Tuning a nanobody against a Zunongwangia carbon-nitrogen hydrolase family protein

The target, a carbon-nitrogen hydrolase family protein from Zunongwangia (possibly one domain of it): MKIALAQLQSESGNIKANMAKHLDFITKAAKDKADFIVFPELSLTNYEPNLAKDLAFDENDGRLEIFKDYSAKYKIAIGLGLPLKMGNQIHIAMVIFKPKSNIQYYFKQYLHEDEVPFFSA

The starting binder, a 118-residue nanobody: QVQLQESGGGLVQAGGSLRLSCAASAAISSSYYVGWYRQAPGKERAAAAAAFSDGDTLAADSVKGRFTISRDNAKNTVYLQMNSLKPEDTAVYYCAALSYTGSGEDYWGQGTQVTVSS

The two are predicted to dock like this:
Amino acid sequence: MKIALAQLQSESGNIKANMAKHLDFITKAAKDKADFIVFPELSLTNYEPNLAKDLAFDENDGRLEIFKDYSAKYKIAIGLGLPLKMGNQIHIAMVIFKPKSNIQYYFKQYLHEDEVPFFSA
Amino acid sequence: QVQLQESGGGLVQAGGSLRLSCAASAAISSSYYVGWYRQAPGKERAAAAAAFSDGDTLAADSVKGRFTISRDNAKNTVYLQMNSLKPEDTAVYYCAALSYTGSGEDYWGQGTQVTVSS
């Protein structure tokens, strides 16, 4: 298994630009025959606790479909970071896309003190 | 704003064929890819087939060799030719135009029911 660790620098709150950067990294990793590419925590939004409510993705957010399709097209697993809203809670989530699997969500369990006002474990 | 309208669904016996059509109200930009997605009862929506602007296509393993996606850009229409249909192909089929940037400007049709009897 070849794993690519993406050194992506996110633009503060600019989801559209950050998504484009993610897709570019995914395409390059696939060309390098990586089986899995992993992005930093909150990579789709940058580390923006104060903006989490405004930037959060919903469960089954349509913006996630392109990552499912890219994972299938390039036969690469993708792990990326985003704030995820579930009910009234917002989580720091790692989202995993695999070519033949449902989307998987993993929530950060141990928050830094600065994160507690904005996120749930 | 682009509107997508599916047609061609219905009831068909196993082994039969259907051709789904997805008519777009305007030309779909090359910054989008298009596809057919399906949701079977009790299942999550999944890609059946997709056509990317670089000419590549995607087909789910369960439909590979049986389903073919094509585009007619002059008619702003995307087709899904479905051959050798099986009962497990029963689902609501959605046409979608999805942005390569992942913006919130994705377009989805209302869906068309395909039912394959054994």
């Amino acid at each position: 298994m070849k794993i690519a660790l993406a050194q992506l620098q996110s633009e503060s709150g600019n989801i559209k630009a950050n998504m484009a950067k993610h897709l570019d990294f995914i395409t390059k990793a696939a060309k390098d025959k990586a089986d899995f590419i992993v992005f930093p925590e909150l990579s789709l939004t940058n580390y923006e606790p104060n903006l989490a409510k405004d930037l959060a993705f919903d469960e089954n957010d349509g913006r996630l479909e392109i990552f499912k399709d890219y994972s299938a097209k390039y036969k690469i697993a993708i792990g990326l970071g985003l704030p995820l809203k579930m009910g009234n809670q917002i989580h720091i989530a790692m989202v995993i896309f695999k070519p033949k699997s449902n989307i998987q969500y993993y929530f950060k369990q141990y928050l830094h003190e600065d994160e507690v006002p904005f996120f749930s474990a | 704003q682009v509107q997508l309208q599916e047609s061609g669904g219905g009831l068909v016996q196993a082994g039969g064929s259907l051709r789904l059509s997805c008519a777009a109200s305007a030309a779909i930009s090359s910054s989008y890819y298009v596809g057919w997605y399906r949701q079977a009862p009790g299942k999550e929506r999944a890609a059946a087939a997709a056509a990317f602007s670089d000419g590549d296509t995607l087909a789910a393993d369960s439909v590979k060799g049986r389903f073919t996606i094509s585009r007619d850009n002059a008619k702003n229409t995307v087709y899904l030719q479905m051959n050798s249909l099986k009962p497990e192909d029963t689902a609501v089929y959605y046409c979608a135009a999805l942005s390569y940037t992942g913006s919130g400007e994705d377009y989805w049709g209302q869906g068309t029911q395909v039912t394959v009897s054994s």

Numbering runs sequentially along each chain, not by an antibody scheme. The site centers on a target helix carrying Gly62, Glu65, Ile66, Asp69, Tyr70, Ala72 and Lys73, flanked by Lys16 on another helix and Lys100 and Asn102 in a loop. The nanobody meets it with all three CDR loops and part of its framework. All structures and binding effects here are computed estimates that still need experimental confirmation. Each step mutates the working design, meaning the best one so far.

Step 1 is Phe52 to Leu in CDR2, where the ring rests on target Lys73. The predicted effect on binding is unfavorable, so Phe52 stays. The variant has no reliable pose to inspect, but a flat ring may cover the lysine's hydrocarbon stem better than a branched chain does.

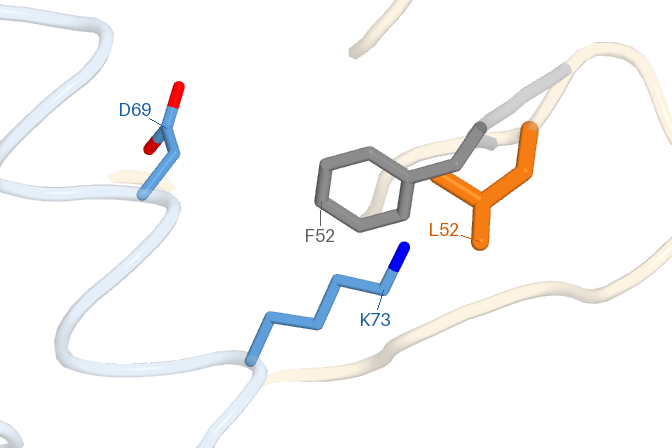
Phe52 to Leu near target Asp69 and Lys73, with the old side chain gray, the new one orange and target residues blue. These views use one predicted model apiece and draw its polar contacts as dashes; the description keeps to bonds found in a majority of the models.

Step 2 is Tyr33 to Phe in CDR1. The tyrosine lies against target Ile66 and Asp69 and hydrogen bonds to Asp69. The mutation destabilizes the modelled complex and is dropped. The binder can't be placed with confidence, but since only the hydroxyl is removed, the bond to Asp69 is the likely loss.

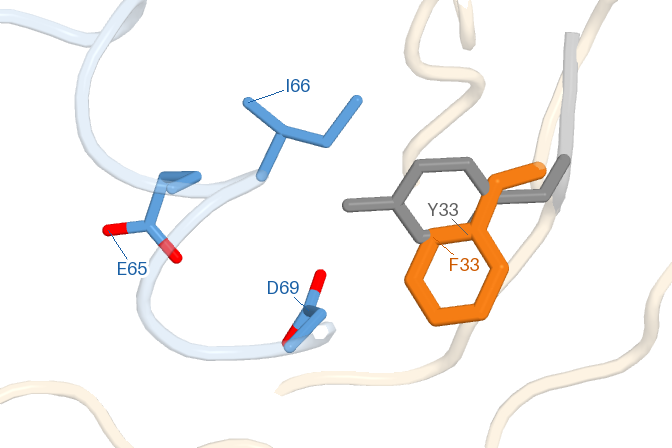
Tyr33 to Phe near target Glu65, Ile66 and Asp69.

Step 3 is Thr101 to Glu in CDR3, where the threonine grazes target Lys16, Met19 and Ala20. The binder is predicted to hold the target more firmly, and this becomes the working design. Glu101 only brushes Lys16, so the contacts explain little, though attraction between opposite charges may help.

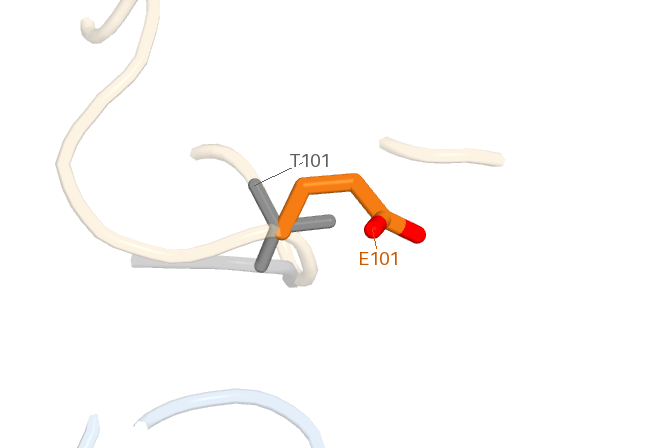
Thr101 to Glu, with no target residue close enough to draw.

Step 4 pairs Tyr33 to Phe with Leu98 to Phe. Tyr33 still contacts target Ile66 and Asp69, while Leu98 in CDR3 leans on target Glu65. The computed interaction is far weaker than that of the working design, and neither mutation is kept. No dependable pose emerges. Losing the hydroxyl probably hurts again, and the larger residue at 98 may add to the damage.

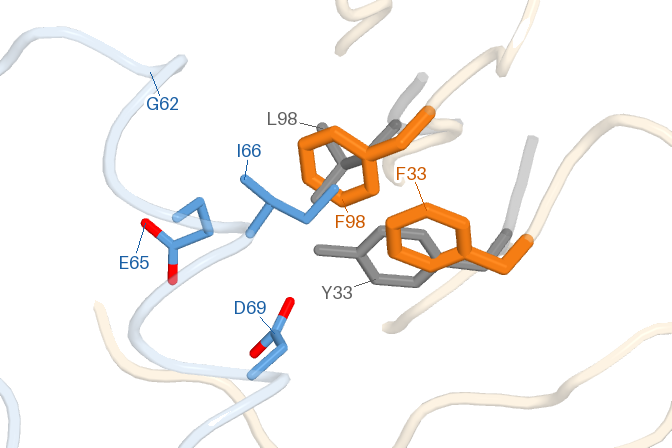
Tyr33 to Phe and Leu98 to Phe near target Gly62, Glu65, Ile66 and Asp69.

Step 5 combines Asp56 to Ser in CDR2 with Asp106 to Asn in CDR3. Asp56 sits against target Lys73 in a salt bridge, and Asp106 skims target Gly62 and Arg63. The predicted effect is favorable, and both mutations join the working design. Ser56 hydrogen bonds to Lys73, and Asn106 to the backbone of Gly62. Binder Leu58 gains contact with Lys73 and binder Asp61 pairs with target Lys75, while binder Asp54 loses its salt bridge to Lys73 and Phe52 leaves target Asp69. Neutral hydrogen bonders may let the binder seat better, but this step alone can't divide the credit.

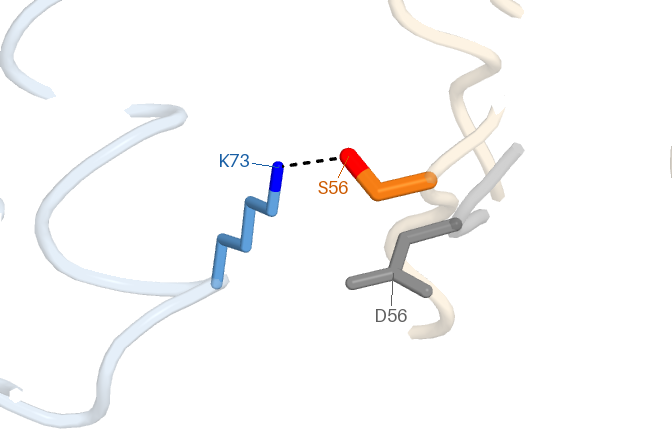
Asp56 to Ser beside target Lys73.

Step 6 is Leu98 to Gln, replacing a side chain that rests on target Glu65. This is predicted to destabilize the complex severely, so Leu98 stays. There is no trustworthy pose. Glutamine is close in size but polar, which suggests that hydrophobic character matters here.

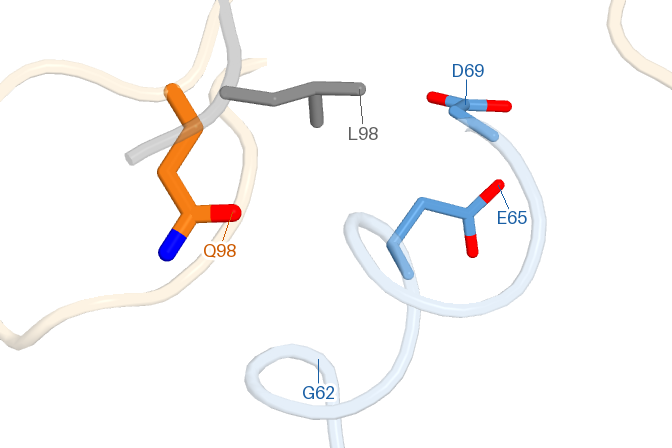
Leu98 to Gln near target Gly62, Glu65 and Asp69.

Step 7 is Asn106 to Ser, at the residue that bonds to the backbone of target Gly62. The modelled binder holds the target less firmly, and Asn106 is retained. Ser106 makes only glancing contact with target Gly62 and Arg63, and binder Asp61 loses target Lys75, although some contacts form elsewhere. Serine is probably too short to make the backbone bond.

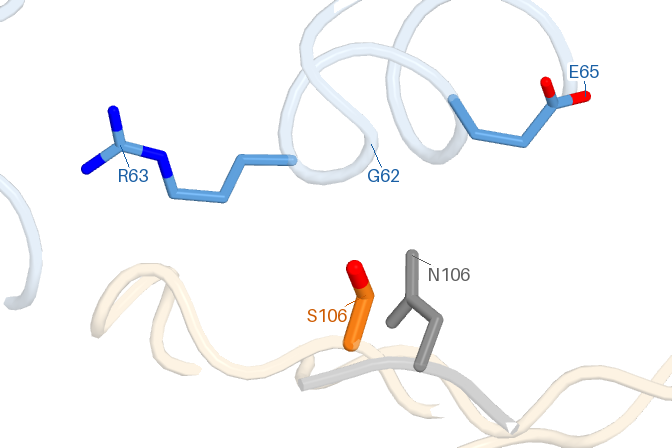
Asn106 to Ser near target Gly62, Arg63 and Glu65.

Step 8 is Glu101 to Asp. In the current working design, the glutamate lies against target Lys16 and forms a salt bridge with it. The predicted interaction is stronger with Asp101, which is carried forward. It touches Lys16 without the salt bridge, while binder Ser103 also reaches Lys16 and Tyr33 gains a hydrogen bond to the backbone of target Ile66. The shorter side chain may help by letting its neighbors settle.

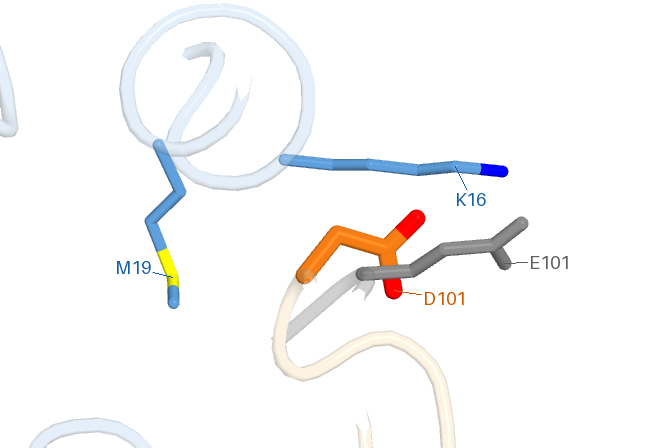
Glu101 to Asp near target Lys16 and Met19.

Step 9 is Asp101 to Phe, putting a ring where the aspartate meets target Lys16. The computed effect is unfavorable, so Asp101 stays. Phe101 spreads over target Lys16, Ala20 and Leu23, but Tyr33 loses its backbone bond to Ile66. The ring plausibly gains local contact at the expense of the central fit.

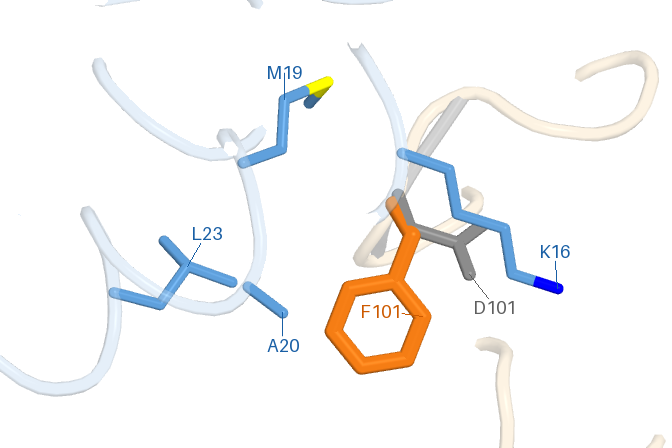
Asp101 to Phe near target Lys16, Met19, Ala20 and Leu23.

Step 10 is Asp101 to Leu, at the same contact with target Lys16. It leaves the predicted stability about unchanged, and the working design keeps Asp101. Leu101 lies against target Lys16, Met19 and Ala20 with nothing lost elsewhere. A negative charge therefore seems optional, perhaps because modest hydrophobic contact can substitute.

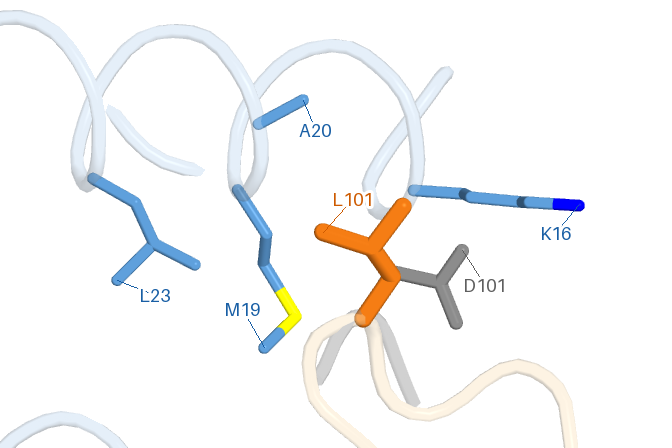
Asp101 to Leu near target Lys16, Met19, Ala20 and Leu23.

Step 11 is Leu98 to Trp. By now the leucine only grazes target Glu65 and Asp69. The binder is expected to hold the target far less firmly, and the mutation is discarded. No clear pose is found. Such light contacts don't explain so large a drop, but leucine may support the shape of CDR3 in a space that accepts neither bulk nor polarity.

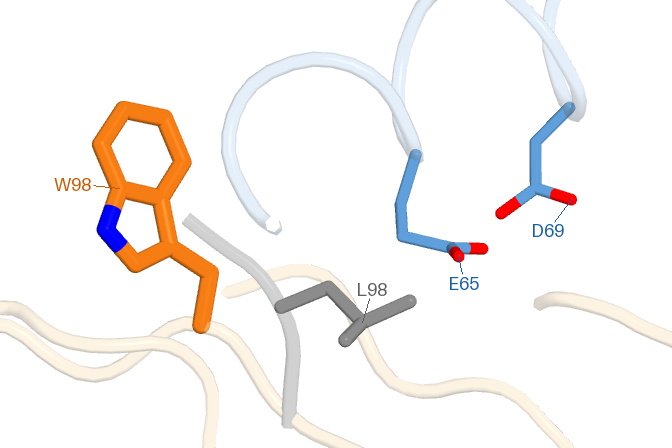
Leu98 to Trp near target Glu65 and Asp69.

Step 12 combines Tyr33 to Asn with Leu58 to Pro. Tyr33 contacts and hydrogen bonds to target Ile66 and Asp69, and Leu58 in CDR2 covers target Asp69, Ala72 and Lys73. The computed interaction is far weaker, and both are dropped. With no reliable pose, the blame can't be assigned: asparagine lacks the ring's reach, and proline may distort the backbone.

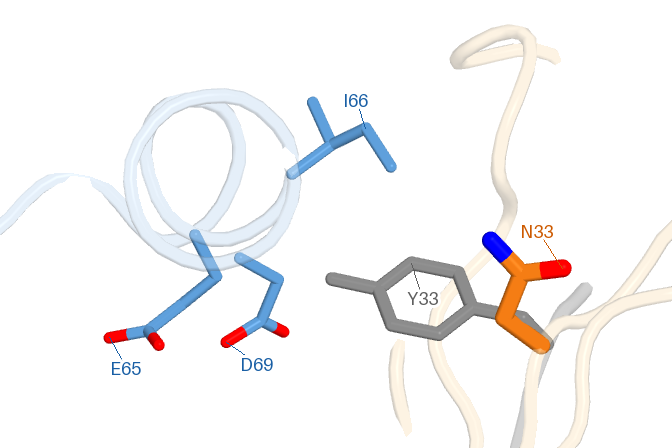
Tyr33 to Asn near target Glu65, Ile66 and Asp69.

Step 13 is Ser103 to Glu in CDR3, where the serine touches target Lys16. The predicted effect is roughly neutral, so Ser103 stays. Glu103 touches Lys16 without forming a salt bridge, and Tyr33 loses its backbone bond to Ile66. Any extra attraction may be offset by that loss.

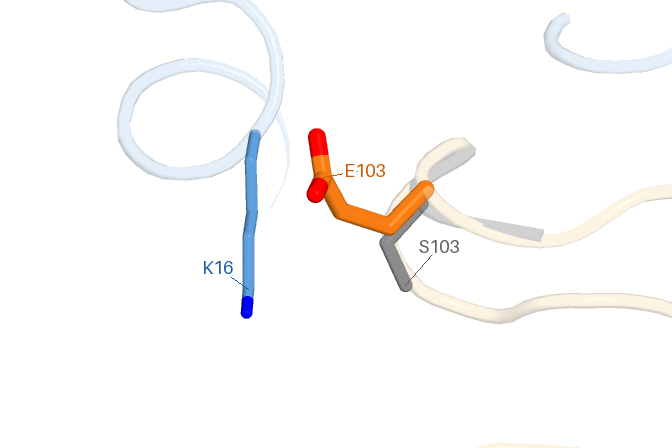
Ser103 to Glu beside target Lys16.

Step 14 is Ser56 to Asp, restoring the starting residue where serine hydrogen bonds to target Lys73. This destabilizes the modelled complex, and Ser56 remains. Binder Asp56 and Asp54 both form salt bridges with Lys73, yet these may not repay the cost of crowding two carboxylates and partly removing them from water. The reversal also indicates that Ser56 helps in its own right.

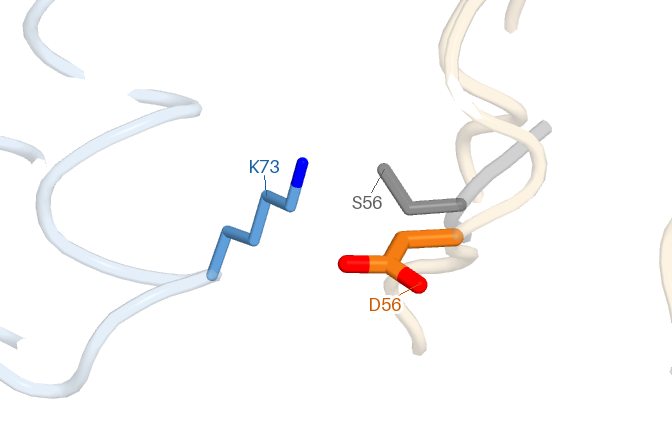
Ser56 to Asp beside target Lys73.

Step 15 is Ser31 to Asp, at a CDR1 position with no lasting target contact. The binder is predicted to hold the target about as firmly, and the mutation is not adopted. Asp31 finds no steady partner either, which probably explains the indifference.

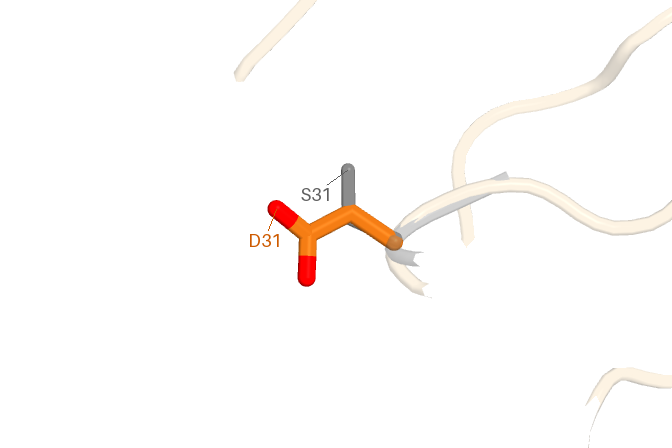
Ser31 to Asp, with no target residue close enough to draw.

Step 16 is Asn106 to Arg, replacing the amide bonded to the backbone of target Gly62. The predicted interaction is far weaker than that of the working design, which keeps Asn106. Arg106 rests on Gly62 without the hydrogen bond, Tyr33 loses its backbone bond, and Ser103 leaves Lys16. Arginine is probably too long, and its charge may be unwelcome near target Arg63.

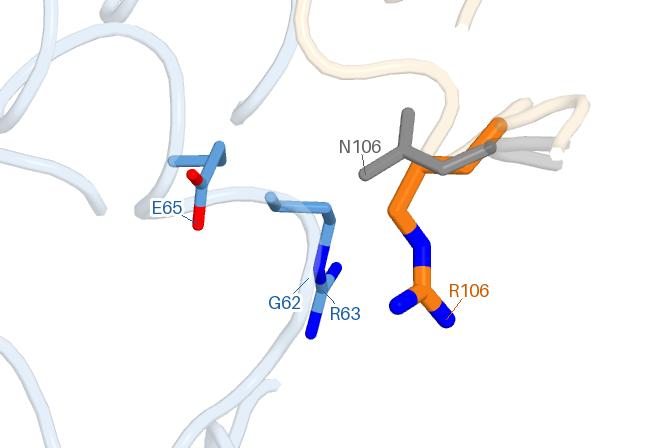
Asn106 to Arg near target Gly62, Arg63 and Glu65.

Step 17 is Leu58 to Val, shortening the side chain that spans target Asp69, Ala72 and Lys73. The computed effect is strongly unfavorable, so Leu58 stays. Val58 keeps Ala72 and Lys73 but misses Asp69. Binder Asp61 loses its salt bridge to target Lys75, and gains elsewhere, including binder Asp54 pairing with Lys73, don't compensate. Leucine's reach and shape seem to matter.

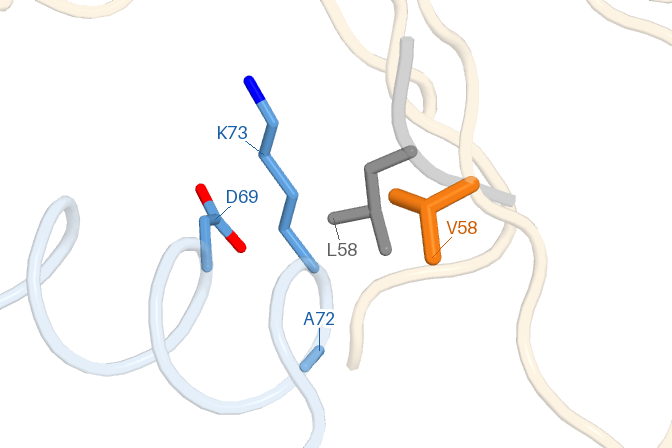
Leu58 to Val near target Asp69, Ala72 and Lys73.

Step 18 pairs Leu58 to Val with Asp101 to Ser. The leucine covers target Asp69, Ala72 and Lys73, and the aspartate touches target Lys16. The pair greatly destabilizes the predicted complex and is set aside. Val58 now contacts only Lys73, while Ser101 still meets Lys16. Binder Glu44 loses its hydrogen bond to target Asn102, and Asp61 again loses Lys75. Given step 17, valine could account for the drop by itself.

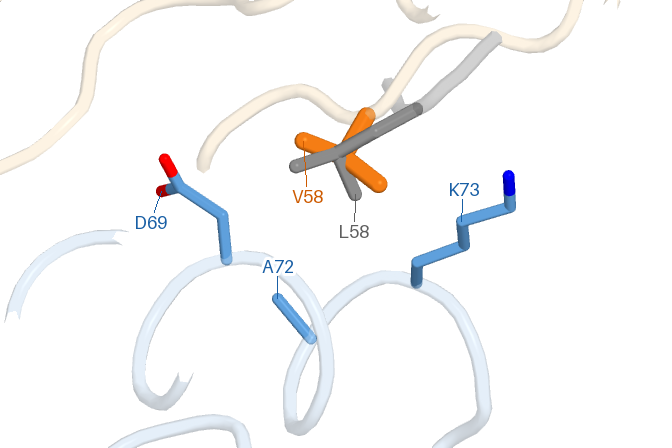
Leu58 to Val with target Asp69, Ala72 and Lys73.

Step 19 combines Leu58 to Tyr with Gly102 to Asp. Leu58 spans the same patch, and Gly102 in CDR3 skims target Met19 and Arg63. The modelled binder holds the target far less firmly, and neither is kept. Tyr58 contacts Ala72 and Lys73 but not Asp69. Asp102 lies against target Ile15 and Lys16 and bonds to the Lys16 backbone, while Tyr33 loses its bond to the Ile66 backbone. Either a poorly fitting ring or the loss of glycine's flexibility could be responsible.

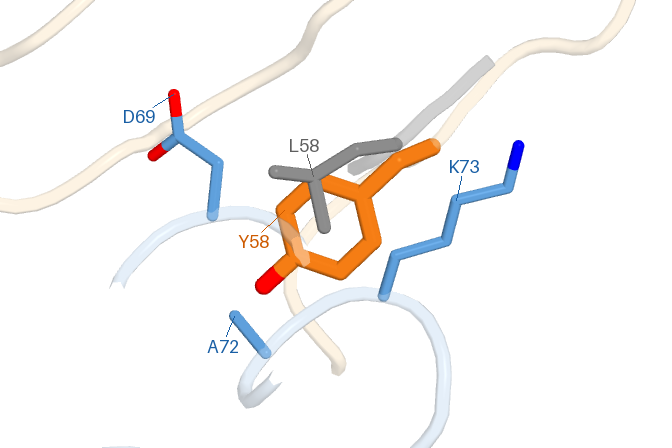
Leu58 to Tyr near target Asp69, Ala72 and Lys73.

The best design overall is the one from step 8, which differs from the start by Asp56 to Ser, Thr101 to Asp and Asp106 to Asn. It is predicted to bind far better than the starting nanobody, with moderate confidence in the modelled interface.

Its sequence: QVQLQESGGGLVQAGGSLRLSCAASAAISSSYYVGWYRQAPGKERAAAAAAFSDGSTLAADSVKGRFTISRDNAKNTVYLQMNSLKPEDTAVYYCAALSYDGSGENYWGQGTQVTVSS

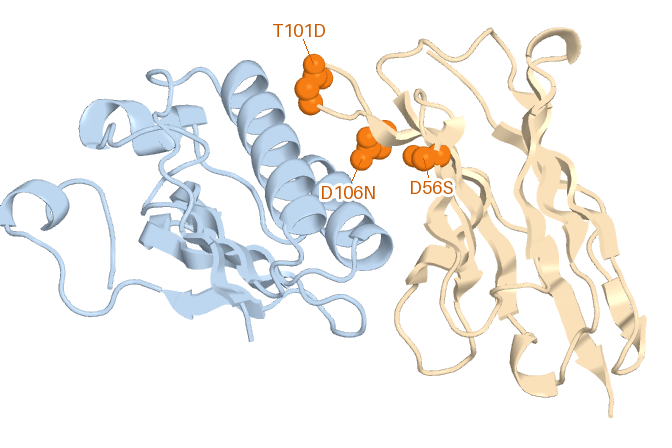
The whole final complex, with the target pale blue, the binder pale orange and the side chains that differ from the start as orange spheres.

The predictions favor a binder that fits closely along the target helix from Gly62 to Lys73. Binder Tyr33, with its hydroxyl, engages target Ile66 and Asp69, and framework Tyr37 also bonds to Asp69. Position 52 prefers phenylalanine to leucine against target Lys73, and leucine is favored at both 58 and 98. Neutral hydrogen bonders do best at either end: Ser56 for target Lys73 and Asn106 for the backbone of target Gly62. Position 101, beside target Lys16, takes aspartate or leucine about equally well. Binder Glu44 and Asp61 add polar contacts with the target loops and Tyr100 rests on target Ile66, though these, like Tyr37, are untested.

The predictions argue against a polar or bulky residue at 98, a shorter one at 58, aspartate at 56, phenylalanine at 101, and serine or arginine at 106. Although the site is rich in lysines, they favor preserving the fit on the central helix over adding salt bridges.